The target is a putative pre-16S rRNA nuclease from a Chloroflexota bacterium.

Target sequence: MRYLALDVGNKRVGVAVGSSEARIATPLTVIERTSVEQDAARILAIAREYEVEQIIVGLPRNADNSTSEQETLTRAYSAQLESALHLPITFYDERYSTSAALAQQRTRGVNEKRGRATLDANAAAVILQDFLDKLDVEG

Starting nanobody (VHH), numbered sequentially along the chain: QVQLQESGGGLVQAGGSLRLSCAASGSISRFYVMTWYRQAPGKQREWVATMLFDTPNYYASSVEGRFTLSRDNAKNTVYLQMNSLKPEDTAVYYCNLFQRIEDYWGQGTQVTVSS

Computed backbone of the complex, before any changes:
Amino acid sequence: MRYLALDVGNKRVGVAVGSSEARIATPLTVIERTSVEQDAARILAIAREYEVEQIIVGLPRNADNSTSEQETLTRAYSAQLESALHLPITFYDERYSTSAALAQQRTRGVNEKRGRATLDANAAAVILQDFLDKLDVEG
Amino acid sequence: QVQLQESGGGLVQAGGSLRLSCAASGSISRFYVMTWYRQAPGKQREWVATMLFDTPNYYASSVEGRFTLSRDNAKNTVYLQMNSLKPEDTAVYYCNLFQRIEDYWGQGTQVTVSS
Repeated sequence: MRYLALDVGNKRVGVAVGSSEARIATPLTVIERTSVEQDAARILAIAREYEVEQIIVGLPRNADNSTSEQETLTRAYSAQLESALHLPITFYDERYSTSAALAQQRTRGVNEKRGRATLDANAAAVILQDFLDKLDVEG
Repeated sequence: QVQLQESGGGLVQAGGSLRLSCAASGSISRFYVMTWYRQAPGKQREWVATMLFDTPNYYASSVEGRFTLSRDNAKNTVYLQMNSLKPEDTAVYYCNLFQRIEDYWGQGTQVTVSS
């Protein structure tokens, strides 16, 4: 199965691609958010080009399971995307990933000259890689 | 490589019509997104209309009912038919093609609507 992972930020969406067969997540690009409709058009074009069957969206949650503002915004945006894309969206709880590695990816981009765009795609790839690594244990 | 060439801009009186063209050359995916933007002097670039491969076209509310997208796949060209033009439609119009993971931009074509 081929997957597209999204790391949804307030201004940008990090994008990564991978498959259950290869078990390798590859950072792909970053989409600058404009409107849900325009964002969805770009995401759909990528999904069709890479023959994606399912979308994985990283879900930022508080450690105590309480709902954060960012989680609420991510869920709302993803619901609108799902309506436009007609592809299934699965949320991946970012607390299940190696939180230090994901945070490190996000922090490194702030300090680097290349900027946040590279960071967001790498974060999407970390999310997807962790998802792919856990497929054998799902039941 | 993809190259875009816009044409069809010009000076027109309010209430008139123009048809903009965005011709693409190079390796064109069947899953591209073509978007028209416009930018008036001193303003931010504004979304106008988007054409997808397999869904209805989308239009900004300020142009809906007046502007229509169409395509000629044999020529790899997307058209923006602009009817009932208003002075506030005056801007440089840009086409953008997004395919795979890359954006390509035309150089823009000036549209001036006189009152």

All structures and binding outcomes here are computational predictions, and none comes from an assay.

Step 1 applies T50S/R100I/I101N to the starting nanobody, our template. T50 in CDR2 only grazes target Q38 and A41, while in CDR3, R100 forms a salt bridge with target E49 and I101 rests against target T29. The combination is predicted to destabilize the complex severely, so the template stays. No reliable pose emerges, but losing both a charge pair and a hydrophobic contact is a plausible cause.

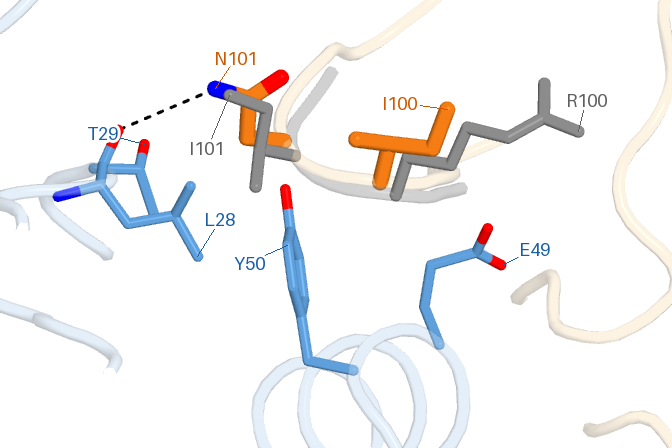
I101N and R100I near target L28, T29, E49 and Y50, with old side chains gray, new ones orange and target residues blue. Dashes in these pictures mark polar contacts in a single prediction; the description keeps to bonds found in a majority of the models.

Step 2 is T50I/L52W/D103Q. Besides the lightly engaged T50, it replaces CDR2's L52, which touches target A41, and CDR3's D103, which pairs with target R42. This set is predicted to destabilize the complex and is dropped. I50 meets target E37 and Q38, and W52 spreads over target A40, A41, L44 and A84, while framework W47 leaves target Q38. Q103 still hydrogen bonds to target R42, but the added packing may not repay the lost salt bridge.

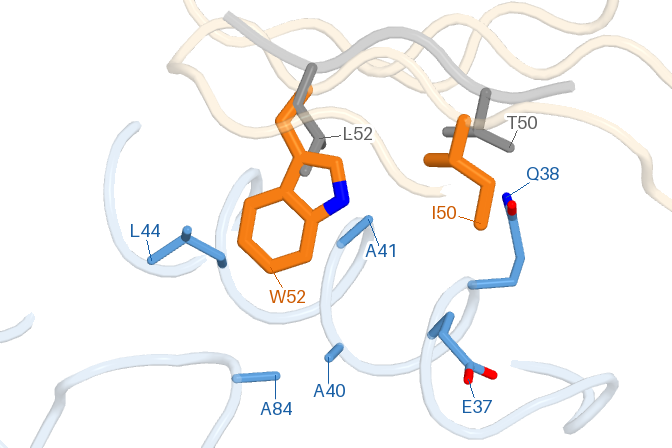
L52W and T50I with target E37, Q38, A40, A41, L44 and A84.

Step 3, F31L/F98L, exchanges two aromatic rings for leucines. F31 in CDR1 lies against target R48, and F98 in CDR3 covers the target's helical residues R42, A45 and I46. Strong destabilization is predicted, and the template is unchanged. The variant cannot be placed with confidence. Leucine is still hydrophobic, so a ring's size or flat face may matter at one or both sites.

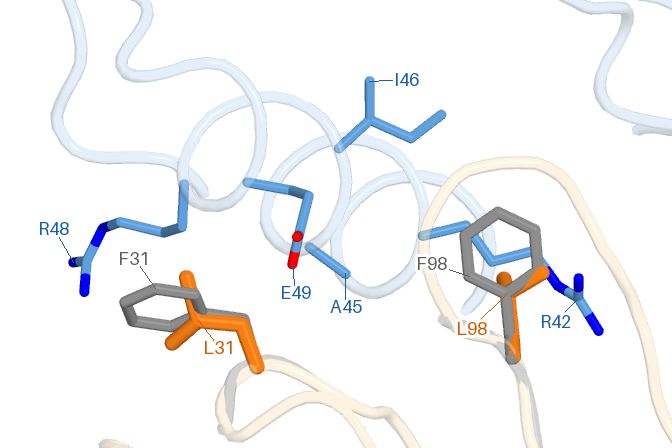
F98L and F31L overlaid on the template's pose, with target R42, A45, I46, R48 and E49.

Step 4 tries L52I/D54W/R100F. L52 contacts target A41, while D54 in CDR2 and R100 form salt bridges to target R48 and E49, respectively. These mutations are predicted to destabilize the complex greatly and are discarded. The new geometry is uncertain, though bulky aromatics probably substitute poorly for charges facing exposed, oppositely charged partners.

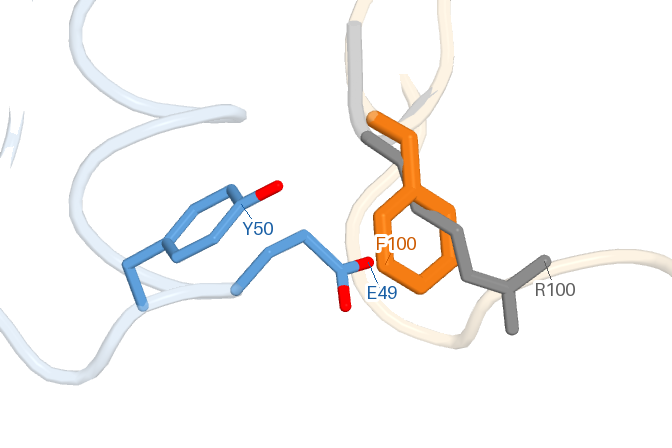
R100F beside target E49 and Y50.

In step 5, S29K/D103E alters a CDR1 serine that hydrogen bonds to target E49 and the aspartate paired with target R42. The prediction is a far less stable complex, so neither is kept. There is no dependable pose to inspect. Both new charges look complementary on paper, which suggests that extra side-chain length is a problem in at least one spot.

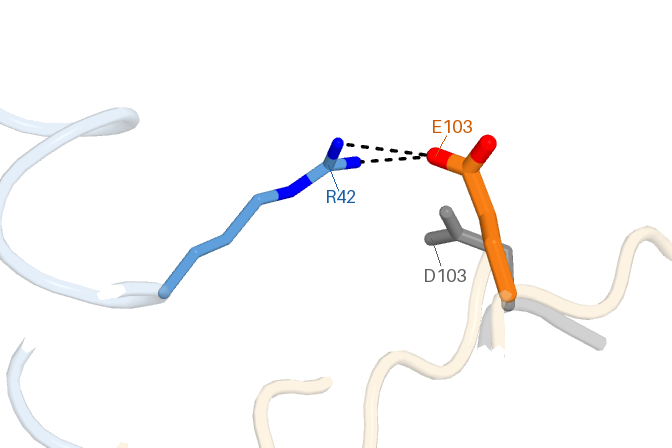
D103E beside target R42.

Step 6, R100N/D103Y, changes both CDR3 residues that form salt bridges, to target E49 and R42 respectively. The pair is predicted to destabilize the complex sharply, leaving the template as it is. No clear binding mode appears. Asparagine and tyrosine can hydrogen bond, but they presumably cannot replace the attraction between full charges.

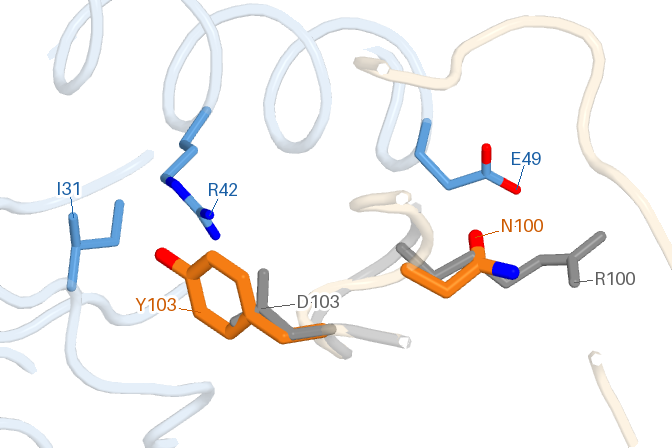
R100N and D103Y laid onto the template's pose, with target I31, R42 and E49.

Step 7 swaps isomers with L52I/I101L, where L52 touches target A41 and I101 touches target T29. This is predicted to stabilize the complex, and the variant becomes the template. I52 keeps the same partner, whereas L101 now reaches target L28 and T29 on a strand and the helical I46 and Y50. Binder F31 also picks up target E49. Leucine branches farther from the backbone and may fit better between strand and helix, although neither mutation is tested alone.

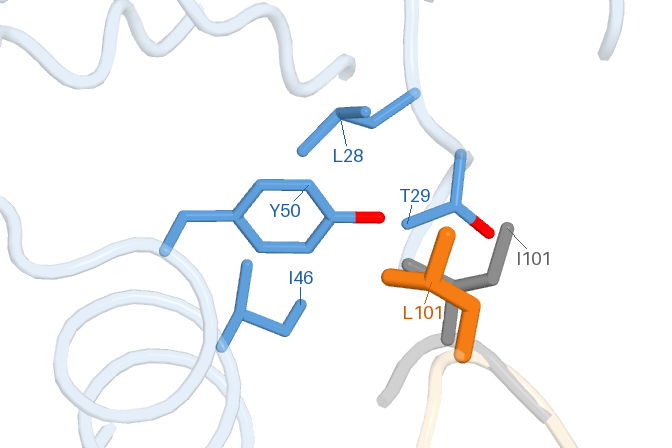
I101L among target L28, T29, I46 and Y50.

Step 8 makes I52V/R100N on this new template, shortening the residue against target A41 and the one paired with target E49. The complex is predicted to be destabilized, so I52 and R100 stay. V52 still touches target A41, but N100 only brushes target E49. The missing salt bridge is the likelier cause, though the smaller valine could contribute.

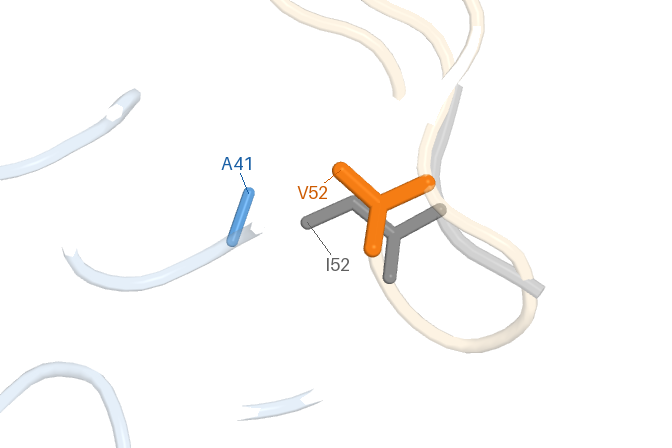
I52V beside target A41.

Step 9 is F98D/D103Y. F98 sits over target R42, A45 and I46, and D103 pairs with that same arginine. A large destabilization is predicted, and the variant is set aside. It has no trustworthy pose. Aspartate at 98 could in principle offer target R42 another partner, but it probably pays heavily for placing a charge against nonpolar side chains.

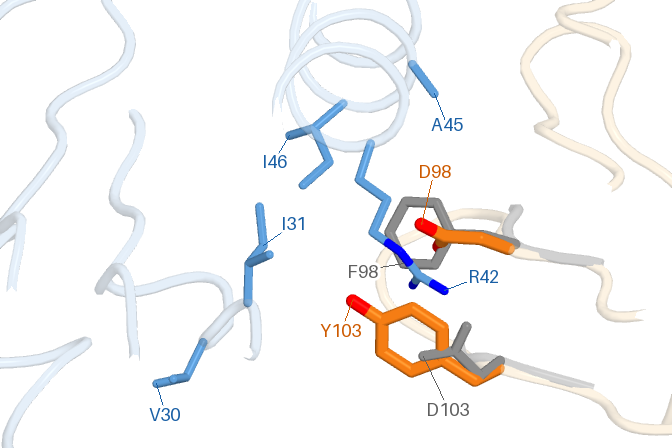
F98D and D103Y superimposed on the template's pose, with target V30, I31, R42, A45 and I46.

Step 10 combines F31Y/Y58F/F98M. F31 touches target R48 and E49, and F98 covers target R42, A45 and I46. Y58 in CDR2 leans on target E37 and hydrogen bonds to its backbone. Together the mutations are predicted to destabilize the complex strongly, and none is retained. Without a credible pose the cause stays open, but flexible methionine may, like leucine, be a poor stand-in for the ring at 98.

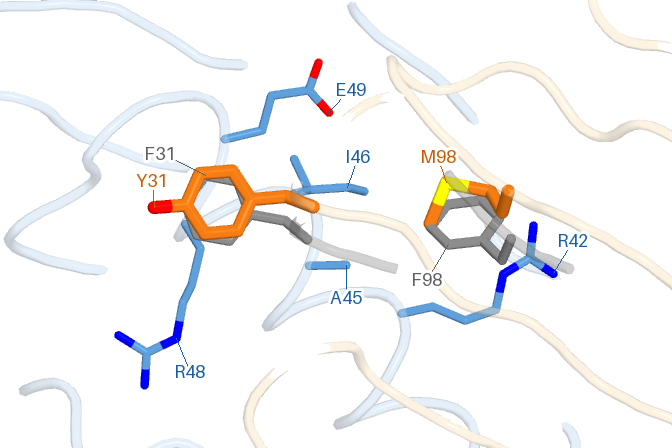
F31Y and F98M with target R42, A45, I46, R48 and E49.

Step 11, Y58D/N96R/F98Y, changes the tyrosine on target E37, a CDR3 asparagine that now only skims target R42, and the phenylalanine over target R42, A45 and I46. The predicted complex is much less stable, so the template holds. Placement is unresolved. D58 and R96 would each face a like charge, and Y98 would bring a hydroxyl to a largely nonpolar patch, so any of them could be responsible.

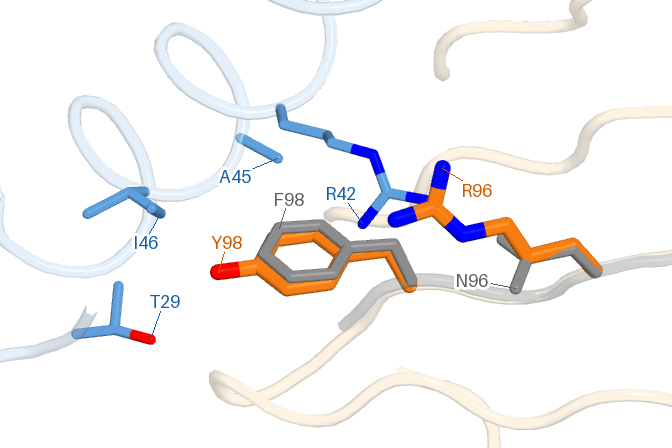
F98Y and N96R overlaid on the template's pose, with target T29, R42, A45 and I46.

Step 12 introduces F53D/L101R. F53 in CDR2 lies across target L44, A45 and R48, and L101 nestles among target L28, T29, I46 and Y50. These mutations are predicted to destabilize the complex heavily and go no further. No convincing arrangement is found, plausibly because charged groups would have to shed water to occupy two mostly hydrophobic sites.

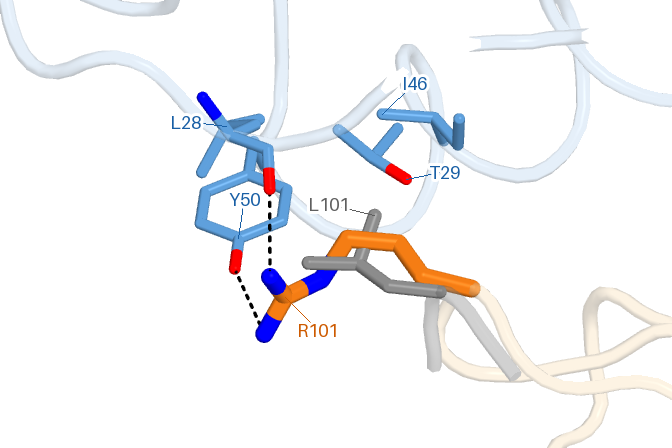
L101R among target L28, T29, I46 and Y50.

Step 13 is I52V/D54W/D103Q, affecting the contact with target A41 and the salt bridges to target R48 and R42. Severe destabilization is predicted, and the template is kept. The pose is too uncertain to read, but removing two acids opposite arginines is a reasonable suspect. V52 and Q103 each allowed a pose earlier, so W54 or the combination may be the added burden.

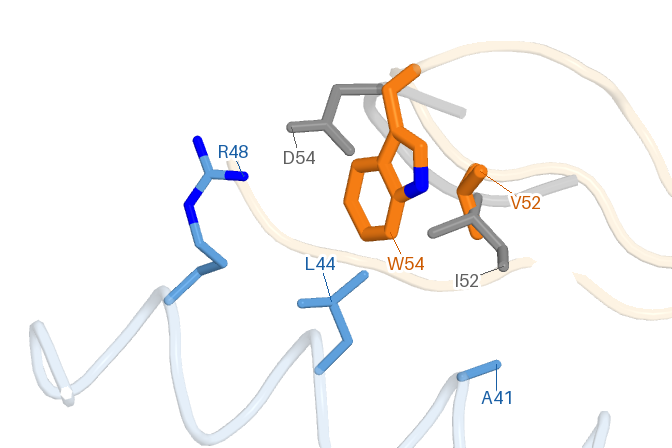
D54W and I52V laid onto the template's pose, with target A41, L44 and R48.

Step 14, F31Q/Y58Q, replaces the ring on target R48 and E49 and the ring on target E37. The change is predicted to destabilize the complex greatly and is not adopted. Q31 retains only target R48, and Q58 touches target E37 without the backbone hydrogen bond. Binder F53 also loses target L44 and A45, which suggests that the polar replacements loosen packing along the helix.

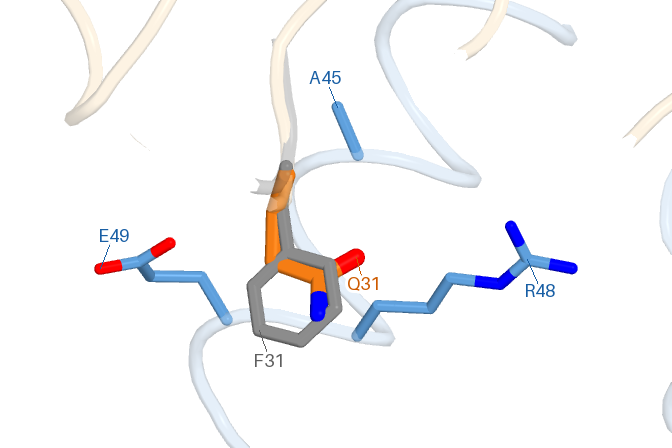
F31Q with target A45, R48 and E49.

Step 15 tries R30K/P56R/Y58I. Neither R30 in CDR1 nor P56 in CDR2 has a persistent target contact, while Y58 packs against target E37 and bonds to its backbone. The trio is predicted to stabilize the complex and becomes the template. R56 hydrogen bonds to the backbone of target A84, I58 still packs against target E37, and K30 remains unengaged. The new bond may outweigh the losses, which include the hydrogen bond from 58, D54's salt bridge to target R48 and F98's contact with target A45, but no single mutation can be credited.

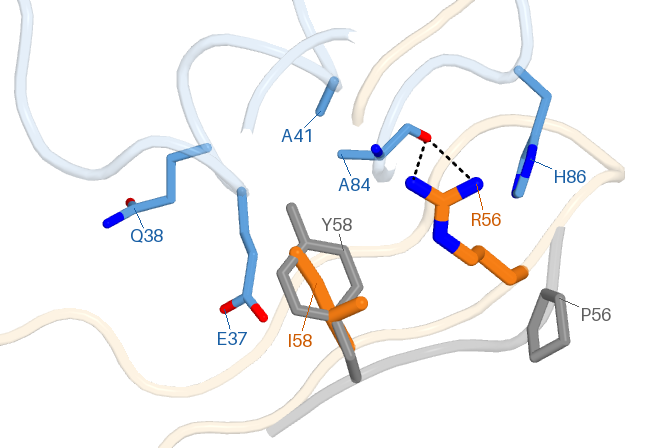
Y58I and P56R with target E37, Q38, A41, A84 and H86.

The best design overall carries R30K/L52I/P56R/Y58I/I101L, from steps 7 and 15. It is predicted to form a far more stable complex than the starting nanobody, with a confidently modelled interface.

Final sequence: QVQLQESGGGLVQAGGSLRLSCAASGSISKFYVMTWYRQAPGKQREWVATMIFDTRNIYASSVEGRFTLSRDNAKNTVYLQMNSLKPEDTAVYYCNLFQRLEDYWGQGTQVTVSS

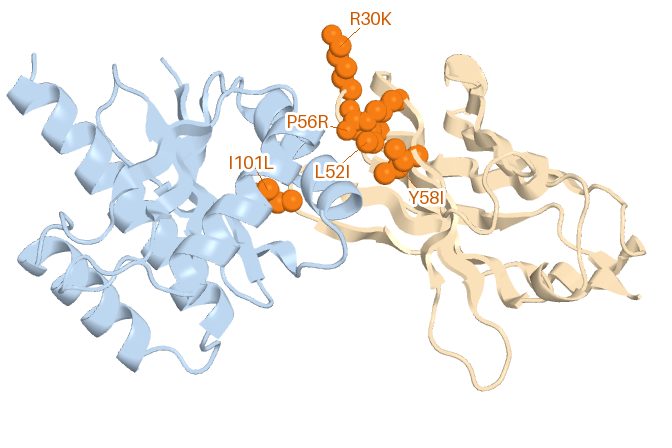
The whole final complex, with the target pale blue, the binder pale orange and side chains that differ from the start as orange spheres.

The predictions favor a binder that lays hydrophobic side chains along the target's helical face from E37 to Y50. That means phenylalanines at binder 31, 53 and 98, V33 and I52 against target A41, W47 against target Q38, and I58 against target E37. Leucine at 101 appears to suit the space between that helix and the target's L28 and T29.

Around this core, they favor matched polar partners: R100 and S29 for target E49, D103 for target R42, and R56 for the backbone of target A84. The salt bridge from binder D54 and the hydrogen bond from Y58 appear dispensable. Since mutations always come in groups, the warnings are inferences too: avoid replacing the three phenylalanines, neutralizing 100 or 103, putting tryptophan at 54, or adding charge at the hydrophobic positions 53, 98 and 101.